Designing a minibinder for a DUF3237 protein

A tryptophan lies on a strand at the binding site of the target, a DUF3237 domain-containing protein from Sphingomonadales. Around it are neighboring strands and the loops at both ends of the chain, all facing a 69-residue minibinder. The structures and binding effects described here are computed, not measured, and may be mistaken.

Target sequence: MTPFGQPPLFSLRVLVEAPAALDPASGGPVRLVRITGGTVSGGLSGAILPGGTDWQELGPDGAIGIEARYLLELDSGARVELQSRGLRGAGASGFWSSIWLRTADSAHAALNQAQYLGLGRKLDDCVAIDVFALPQL

Starting binder: MDPDSPNLVPRVIRLRFSDGRERRVIAVYDPETGELVLLLAKDRRGRIVFIGRVDPEDARRAREELARL

Modelled complex:
Amino acid sequence: MTPFGQPPLFSLRVLVEAPAALDPASGGPVRLVRITGGTVSGGLSGAILPGGTDWQELGPDGAIGIEARYLLELDSGARVELQSRGLRGAGASGFWSSIWLRTADSAHAALNQAQYLGLGRKLDDCVAIDVFALPQL
Amino acid sequence: MDPDSPNLVPRVIRLRFSDGRERRVIAVYDPETGELVLLLAKDRRGRIVFIGRVDPEDARRAREELARL
């Protein structure tokens, strides 16, 4: 039994706009991807609020550094801040990210204590991310 | 059955890096092949972050520690 032999704790479908690069001609070295919405399903259920960002760094080999921050609004109305840092290898269809959550909602206070690993894939109209628990250090 | 799922396992190990530092890290690896996919550690603020470039000797030591599990 492994964390990856089980369903993810929750999944995200992140709606994004096309990247806006610092240098439009080259598409780099940094670009902003705006988050316009999306869904959360599984152990957390709700929506992704618009207004978040993913600041991406284009590396010399085509690798893409990912640094995202956005809010979730769960079905209860509770809000959860999500921060993510990851790397997509050159030519890769998927990426890994380290995910941190923070909430002021007392019913979800345990989220502030846990650490998560995201497995993401870029789809045609969203970024799909499956989120798994990491063991405590 | 999910034929596309990786069979990876996260494990906490104690690793002495080639620079002399000893840290508890999370190793994500394939237990069937022994392939090390990721190393993660806490940064100064307590957040789990990827160890970006893994020295080949550090990767070898991590695989040795995982083999003891």

Each variant is compared with the template, the best design so far, which is replaced only when a variant improves on it. Residues belong to the binder unless marked as the target's.

Problem: Could you tell me whether isoleucine in place of Leu8, with valine in place of Leu38, is likely to hurt the interaction?

Solution: Yes, it is predicted to hurt. In its loop, Ile8 still rests against target Phe4 and Trp96. On the third strand, however, Val38 loses the leucine's contacts with target Trp96 and Leu117, suggesting that the shorter side chain cannot reach them.

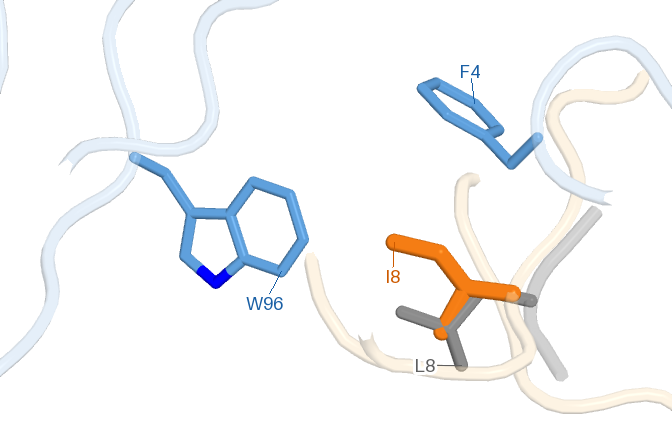
Isoleucine in place of Leu8 near target Phe4 and Trp96, with the old side chain gray, the new one orange and target residues blue. Throughout, dashed lines are the polar contacts of just the one model drawn; the discussion ignores those that don't recur across predictions.

Problem: Is binding diminished with aspartate in place of Arg45 and glutamine in place of Phe50?

Solution: No, predicted binding is enhanced, and both changes enter the template. Loop position 45 makes no lasting contact either way. On the fourth strand, Phe50 lay against target Trp96, Ser97, Ser98 and Leu117, whereas Gln50 hydrogen-bonds through its backbone to target Ser98. A polar residue may suit this serine-lined stretch, though either change could be responsible.

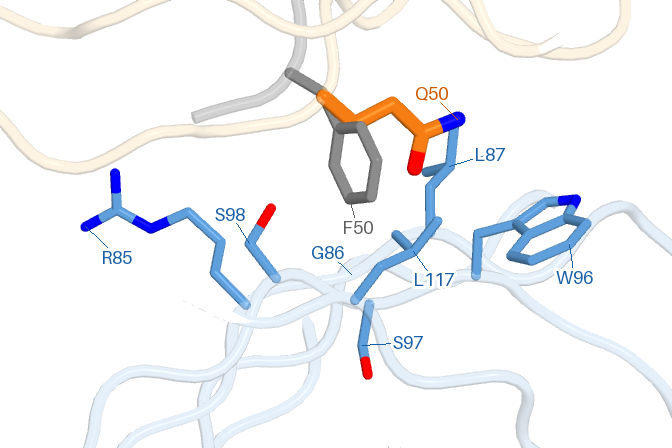
Glutamine in place of Phe50, with target residues including Trp96, Ser98 and Leu117.

Problem: What do glutamate in place of Pro6 and valine in place of Leu40 do to affinity?

Solution: They sharply lower predicted affinity, leaving no reliable model of the complex. Pro6 only grazed target Thr2 and Pro3, and Leu40 only grazed target Ser98, Leu117 and Leu134. Such light contacts do not explain the loss.

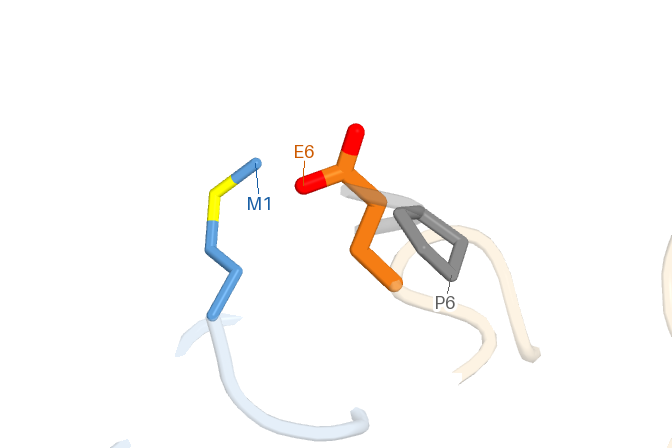
Glutamate in place of Pro6, with target Met1.

Problem: Do glutamine in place of Met1 and aspartate in place of Gly52 make a weaker binder?

Solution: No, a stronger one is predicted, and both changes are carried forward. Gln1 gives up a faint contact with target Met1. Loop residue Asp52 reaches target Leu87, which the glycine did not. That added contact may help, although neither change is tested alone.

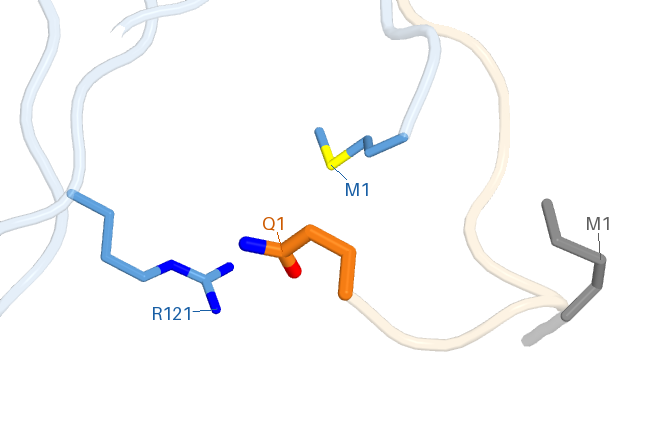
Glutamine in place of Met1, with target Met1 and Arg121 and the old binder laid onto the new pose.

Problem: Do leucine in place of Gln1 and tyrosine in place of Ile26 render the binder less effective?

Solution: Yes, far less effective in the prediction, with no dependable docking. Gln1 had no steady partner, but Ile26, on the second strand, nestled against target Leu134, Pro135 and Leu137. A bulky ring with a hydroxyl may fit that nonpolar patch poorly.

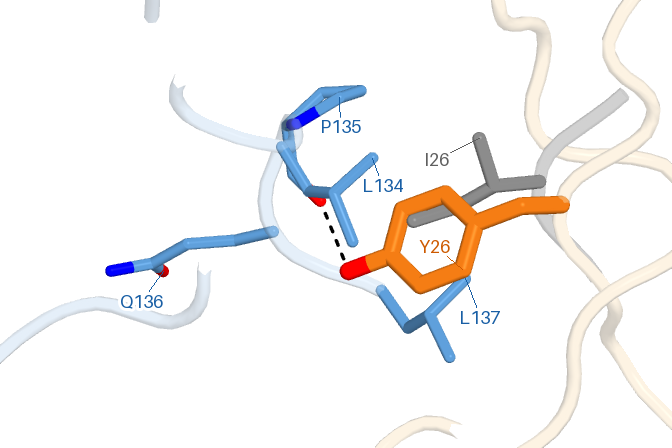
Tyrosine in place of Ile26, with target Leu134 through Leu137.

Problem: Is the variant with isoleucine in place of Asp43 and asparagine in place of Asp52 a stronger binder?

Solution: No, it is predicted to be much weaker, and its placement is uncertain. Asp43, on the third strand, brushed target Arg85, while Asp52 touched target Leu87. Both changes remove a negative charge, which may matter near that arginine.

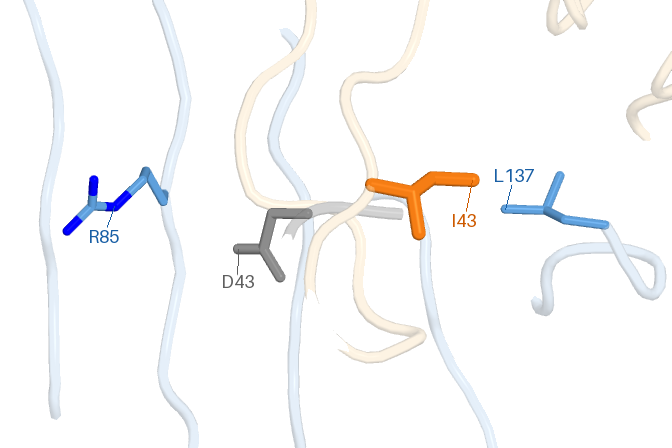
Isoleucine in place of Asp43, with target Arg85 and Leu137.

Problem: Are lysine in place of Arg24 and phenylalanine in place of Leu38 likely to hurt the interaction?

Solution: Yes, the predicted harm is large, and no convincing complex emerges. Arg24, on the second strand, lay against target Leu137. Lysine keeps its charge but lacks its flat tip, while phenylalanine may crowd target Trp96 and Leu117 where Leu38 fitted.

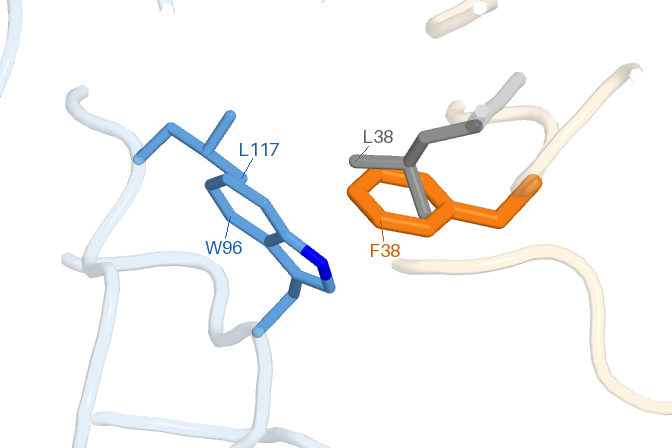
Phenylalanine in place of Leu38, with target Trp96 and Leu117.

Problem: Is binding diminished with tyrosine in place of Arg24 and glutamine in place of Arg47?

Solution: Yes, predicted binding is greatly diminished, with no trustworthy arrangement. Arg24 touched target Leu137, and Arg47, on the fourth strand, hydrogen-bonded to target Gln83 while lying against target Trp100. Arginine's long reach and flat, charged end may be hard to replace at either position.

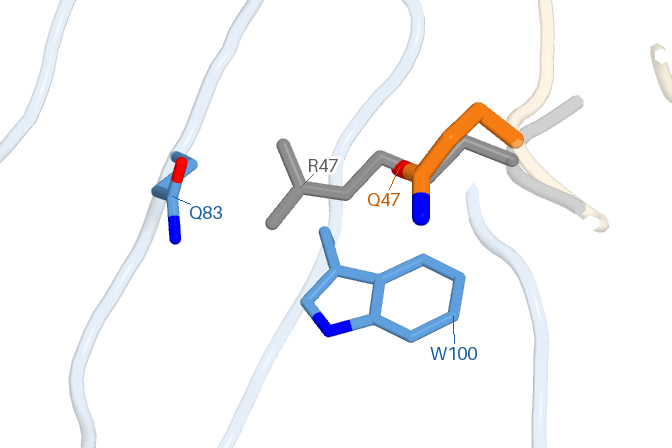
Glutamine in place of Arg47, with target Gln83 and Trp100.

Problem: What does leucine in place of Pro6 do to affinity?

Solution: Nothing meaningful; predicted affinity holds steady, and the template keeps proline. Leu6 meets target Pro3 where the proline had no stable contact, but this extra touch at the edge of the site apparently adds little.

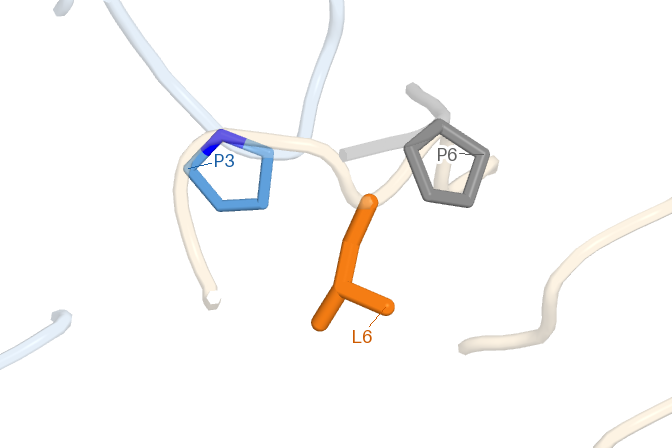
Leucine in place of Pro6, with target Pro3.

Problem: Do serine in place of Val9 and histidine in place of Leu38 make a weaker binder?

Solution: Yes, a far weaker one is predicted, with no clear binding position. Val9, on the first strand, only skimmed target Phe4. Both changes add polarity, and histidine may be a poor substitute for leucine against target Trp96 and Leu117.

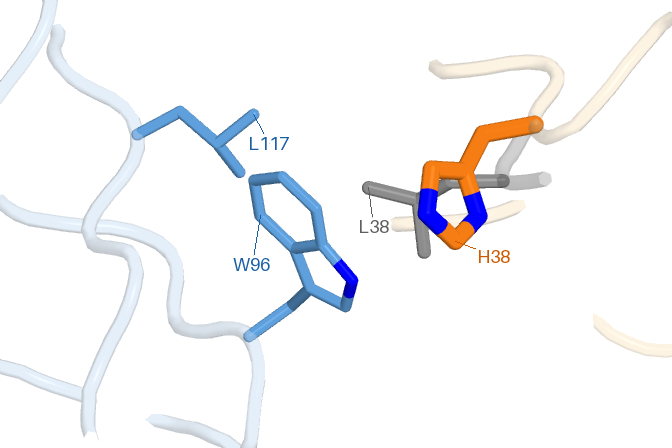
Histidine in place of Leu38, with target Trp96 and Leu117.

Problem: Does serine in place of Val49 render the binder less effective?

Solution: No, it is predicted to be more effective, and serine joins the template. This fourth-strand residue keeps valine's contact with target Trp100 and adds a hydrogen bond to target Arg85. Gln50 also gains hydrogen bonds to that arginine, and the Ile48 backbone switches from target Ser98 to Trp100. The small polar side chain seems to let the strand settle into a better bonding pattern.

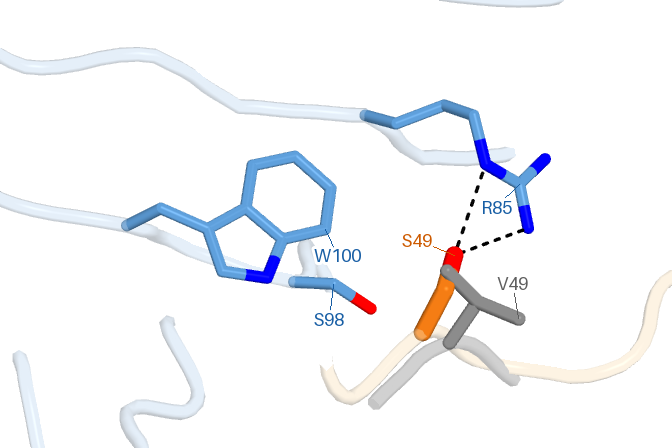
Serine in place of Val49, with target Arg85, Ser98 and Trp100.

Problem: Is the variant with methionine in place of Leu38 and aspartate in place of Leu40 a stronger binder?

Solution: No, it is expected to be far weaker, and cannot be placed with confidence. These third-strand leucines faced a largely nonpolar surface that includes target Trp96, Leu117 and Leu134. Burying a charge there could be costly, and methionine may not reproduce leucine's branched fit.

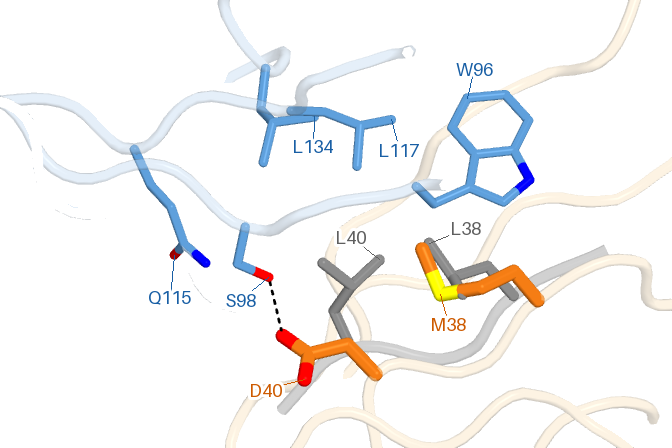
Methionine in place of Leu38 and aspartate in place of Leu40, with target residues including Trp96, Leu117 and Leu134.

Problem: Are phenylalanine in place of Leu8 and tryptophan in place of Arg47 likely to hurt the interaction?

Solution: Yes, they are predicted to hurt. Phe8 keeps target Trp96 but loses target Phe4 and Pro3, including a backbone hydrogen bond to the proline. Trp47 spreads across target Gln83, Arg85 and Ser98 through Trp100, but forfeits the hydrogen bond to target Gln83. The binder shifts, drawing Leu40 closer to the target while Ile48 loses its bond to target Trp100. The larger rings seem to disturb more than they add.

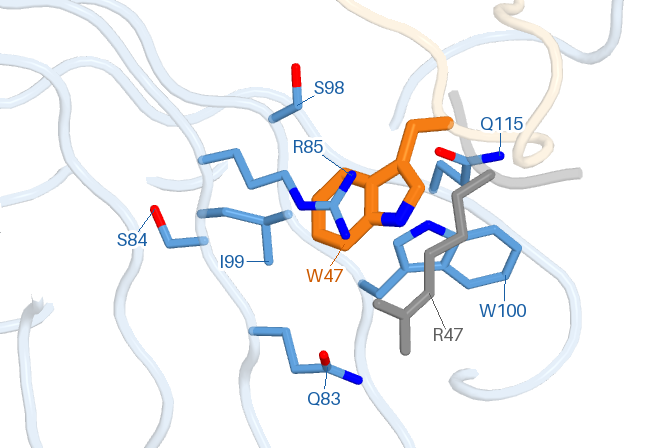
Tryptophan in place of Arg47, with target residues including Gln83, Arg85 and Trp100.

Problem: Is binding diminished with proline in place of Gln50?

Solution: Yes, severely, according to the prediction. Gln50 hydrogen-bonded to target Arg85, Trp96 and Ser98, which Pro50 merely grazes. Ser49 and Ile48 lose their bonds to target Arg85 and Trp100, and new salt bridges from Asp43 and Asp45 to that arginine do not compensate. Proline lacks both a backbone NH and a polar side chain, which probably undoes the network.

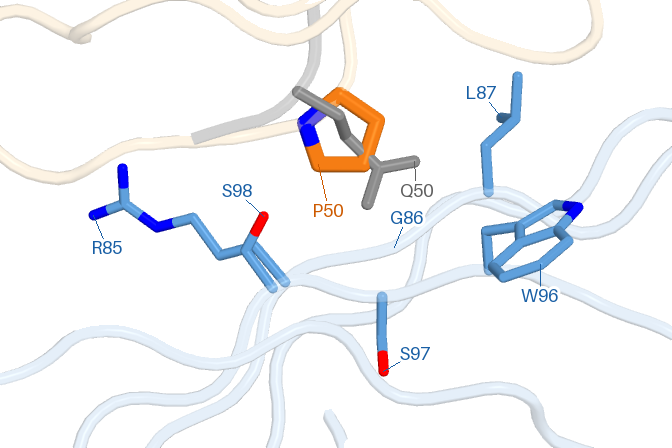
Proline in place of Gln50, with target residues including Arg85, Trp96 and Ser98.

Problem: What do methionine in place of Gln1 and serine in place of Ile48 do to affinity?

Solution: They lower predicted affinity steeply. Position 1 has no steady contact in either form. Ser48 hydrogen-bonds to target Ser98 and Gln115, but loses isoleucine's packing against target Gln115 and Leu137 and its backbone bond to target Trp100. Polar bonds appear a poor exchange for nonpolar bulk here.

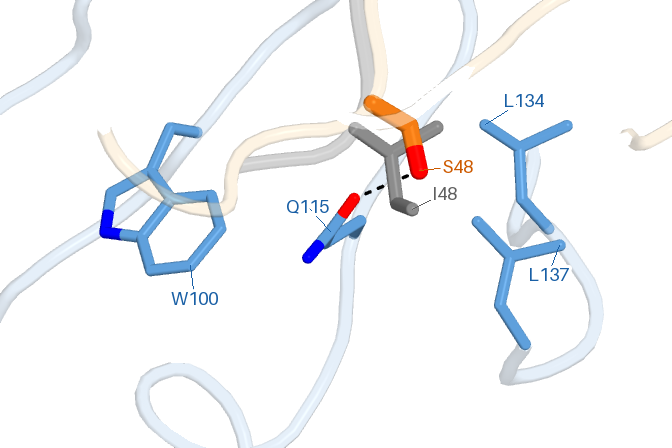
Serine in place of Ile48, with target Trp100, Gln115, Leu134 and Leu137.

Problem: Do proline in place of Leu8 and isoleucine in place of Leu40 make a weaker binder?

Solution: Yes, much weaker in the model, which finds no secure docking. Proline cannot donate a backbone hydrogen bond, and may not reach target Phe4 and Trp96 as Leu8 did. Leu40 touched the target only lightly, but its replacement could also contribute.

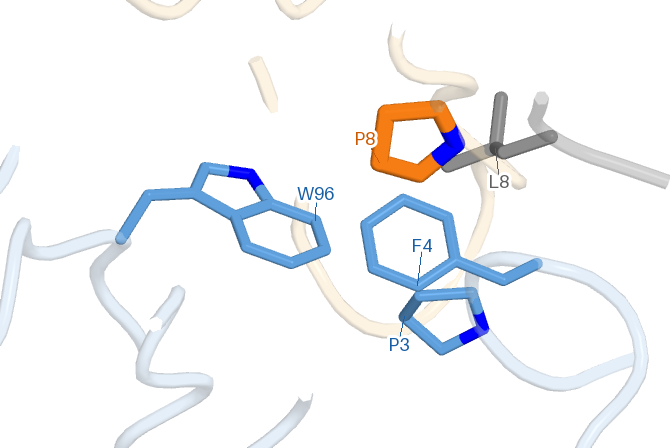
Proline in place of Leu8, with target Pro3, Phe4 and Trp96.

Problem: Does phenylalanine in place of Ile48 render the binder less effective?

Solution: Yes, less effective by prediction. Phe48 still touches target Leu137, but its backbone bond moves from target Trp100 to Gln115. Val12, Ile26 and Lys42 lose contacts with target Pro135, Leu134 and Leu137, respectively. The ring may be too large, nudging the target's tail away.

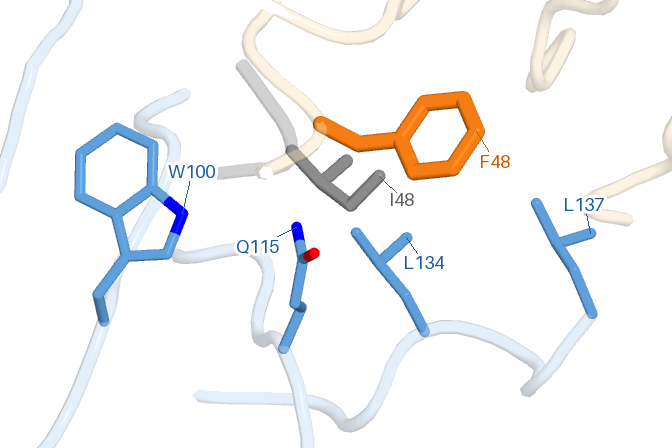
Phenylalanine in place of Ile48, with target Trp100, Gln115, Leu134 and Leu137.

Problem: Is the variant with glycine in place of Ile48 and arginine in place of Ser49 a stronger binder?

Solution: No, it is predicted to be far weaker, with no credible complex. Glycine removes the side chain that met target Gln115 and Leu137. Arginine brings bulk and positive charge where serine bonded to target Arg85, so cavity and repulsion may both contribute.

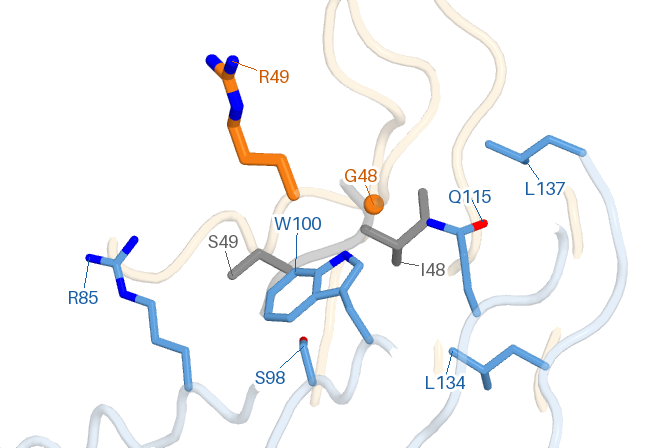
Glycine in place of Ile48 and arginine in place of Ser49, with target residues including Arg85, Trp100 and Leu137.

The best design carries Gln1, Asp45, Ser49, Gln50 and Asp52. It has a confidently modelled interface and is predicted to bind far better than the starting binder.

Final binder: QDPDSPNLVPRVIRLRFSDGRERRVIAVYDPETGELVLLLAKDRDGRISQIDRVDPEDARRAREELARL

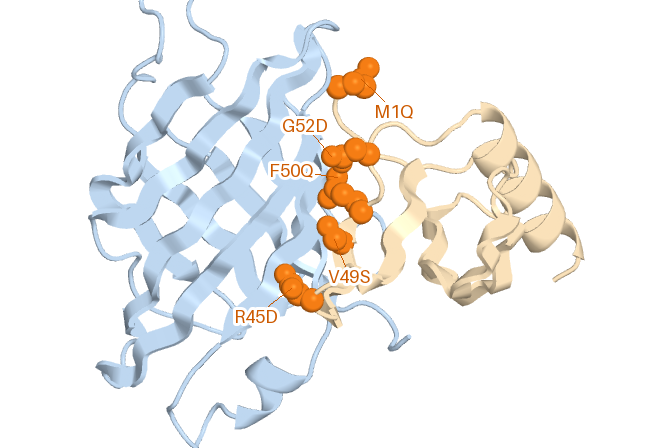
The whole final complex, with the target pale blue, the binder pale orange and side chains that differ from the start as orange spheres.

The predictions favor a binder that combines close nonpolar packing with a hydrogen-bonded fourth strand. Leucines at 8 and 38 cover target Trp96 and, respectively, Phe4 and Leu117. Pro10, Val12, Arg24, Ile26 and Ile48 hold the target's tail, from Leu134 to Leu137. Position 48 appears to need a medium, branched, nonpolar side chain.

On the polar side, the models favor Arg47 against target Gln83 and Trp100, a small hydroxyl at 49 for target Arg85, and glutamine at 50 for target Arg85, Trp96 and Ser98. Asp52 adds a salt bridge to target Arg85, and Arg53 forms one with target Asp61.

The predictions argue against proline at 50 and an aromatic ring at 48. More tentatively, since these changes come only in pairs, they discourage shrinking Ile48, removing the negative charges near target Arg85, and replacing Leu8, Arg24, Ile26, Leu38, Leu40 or Arg47.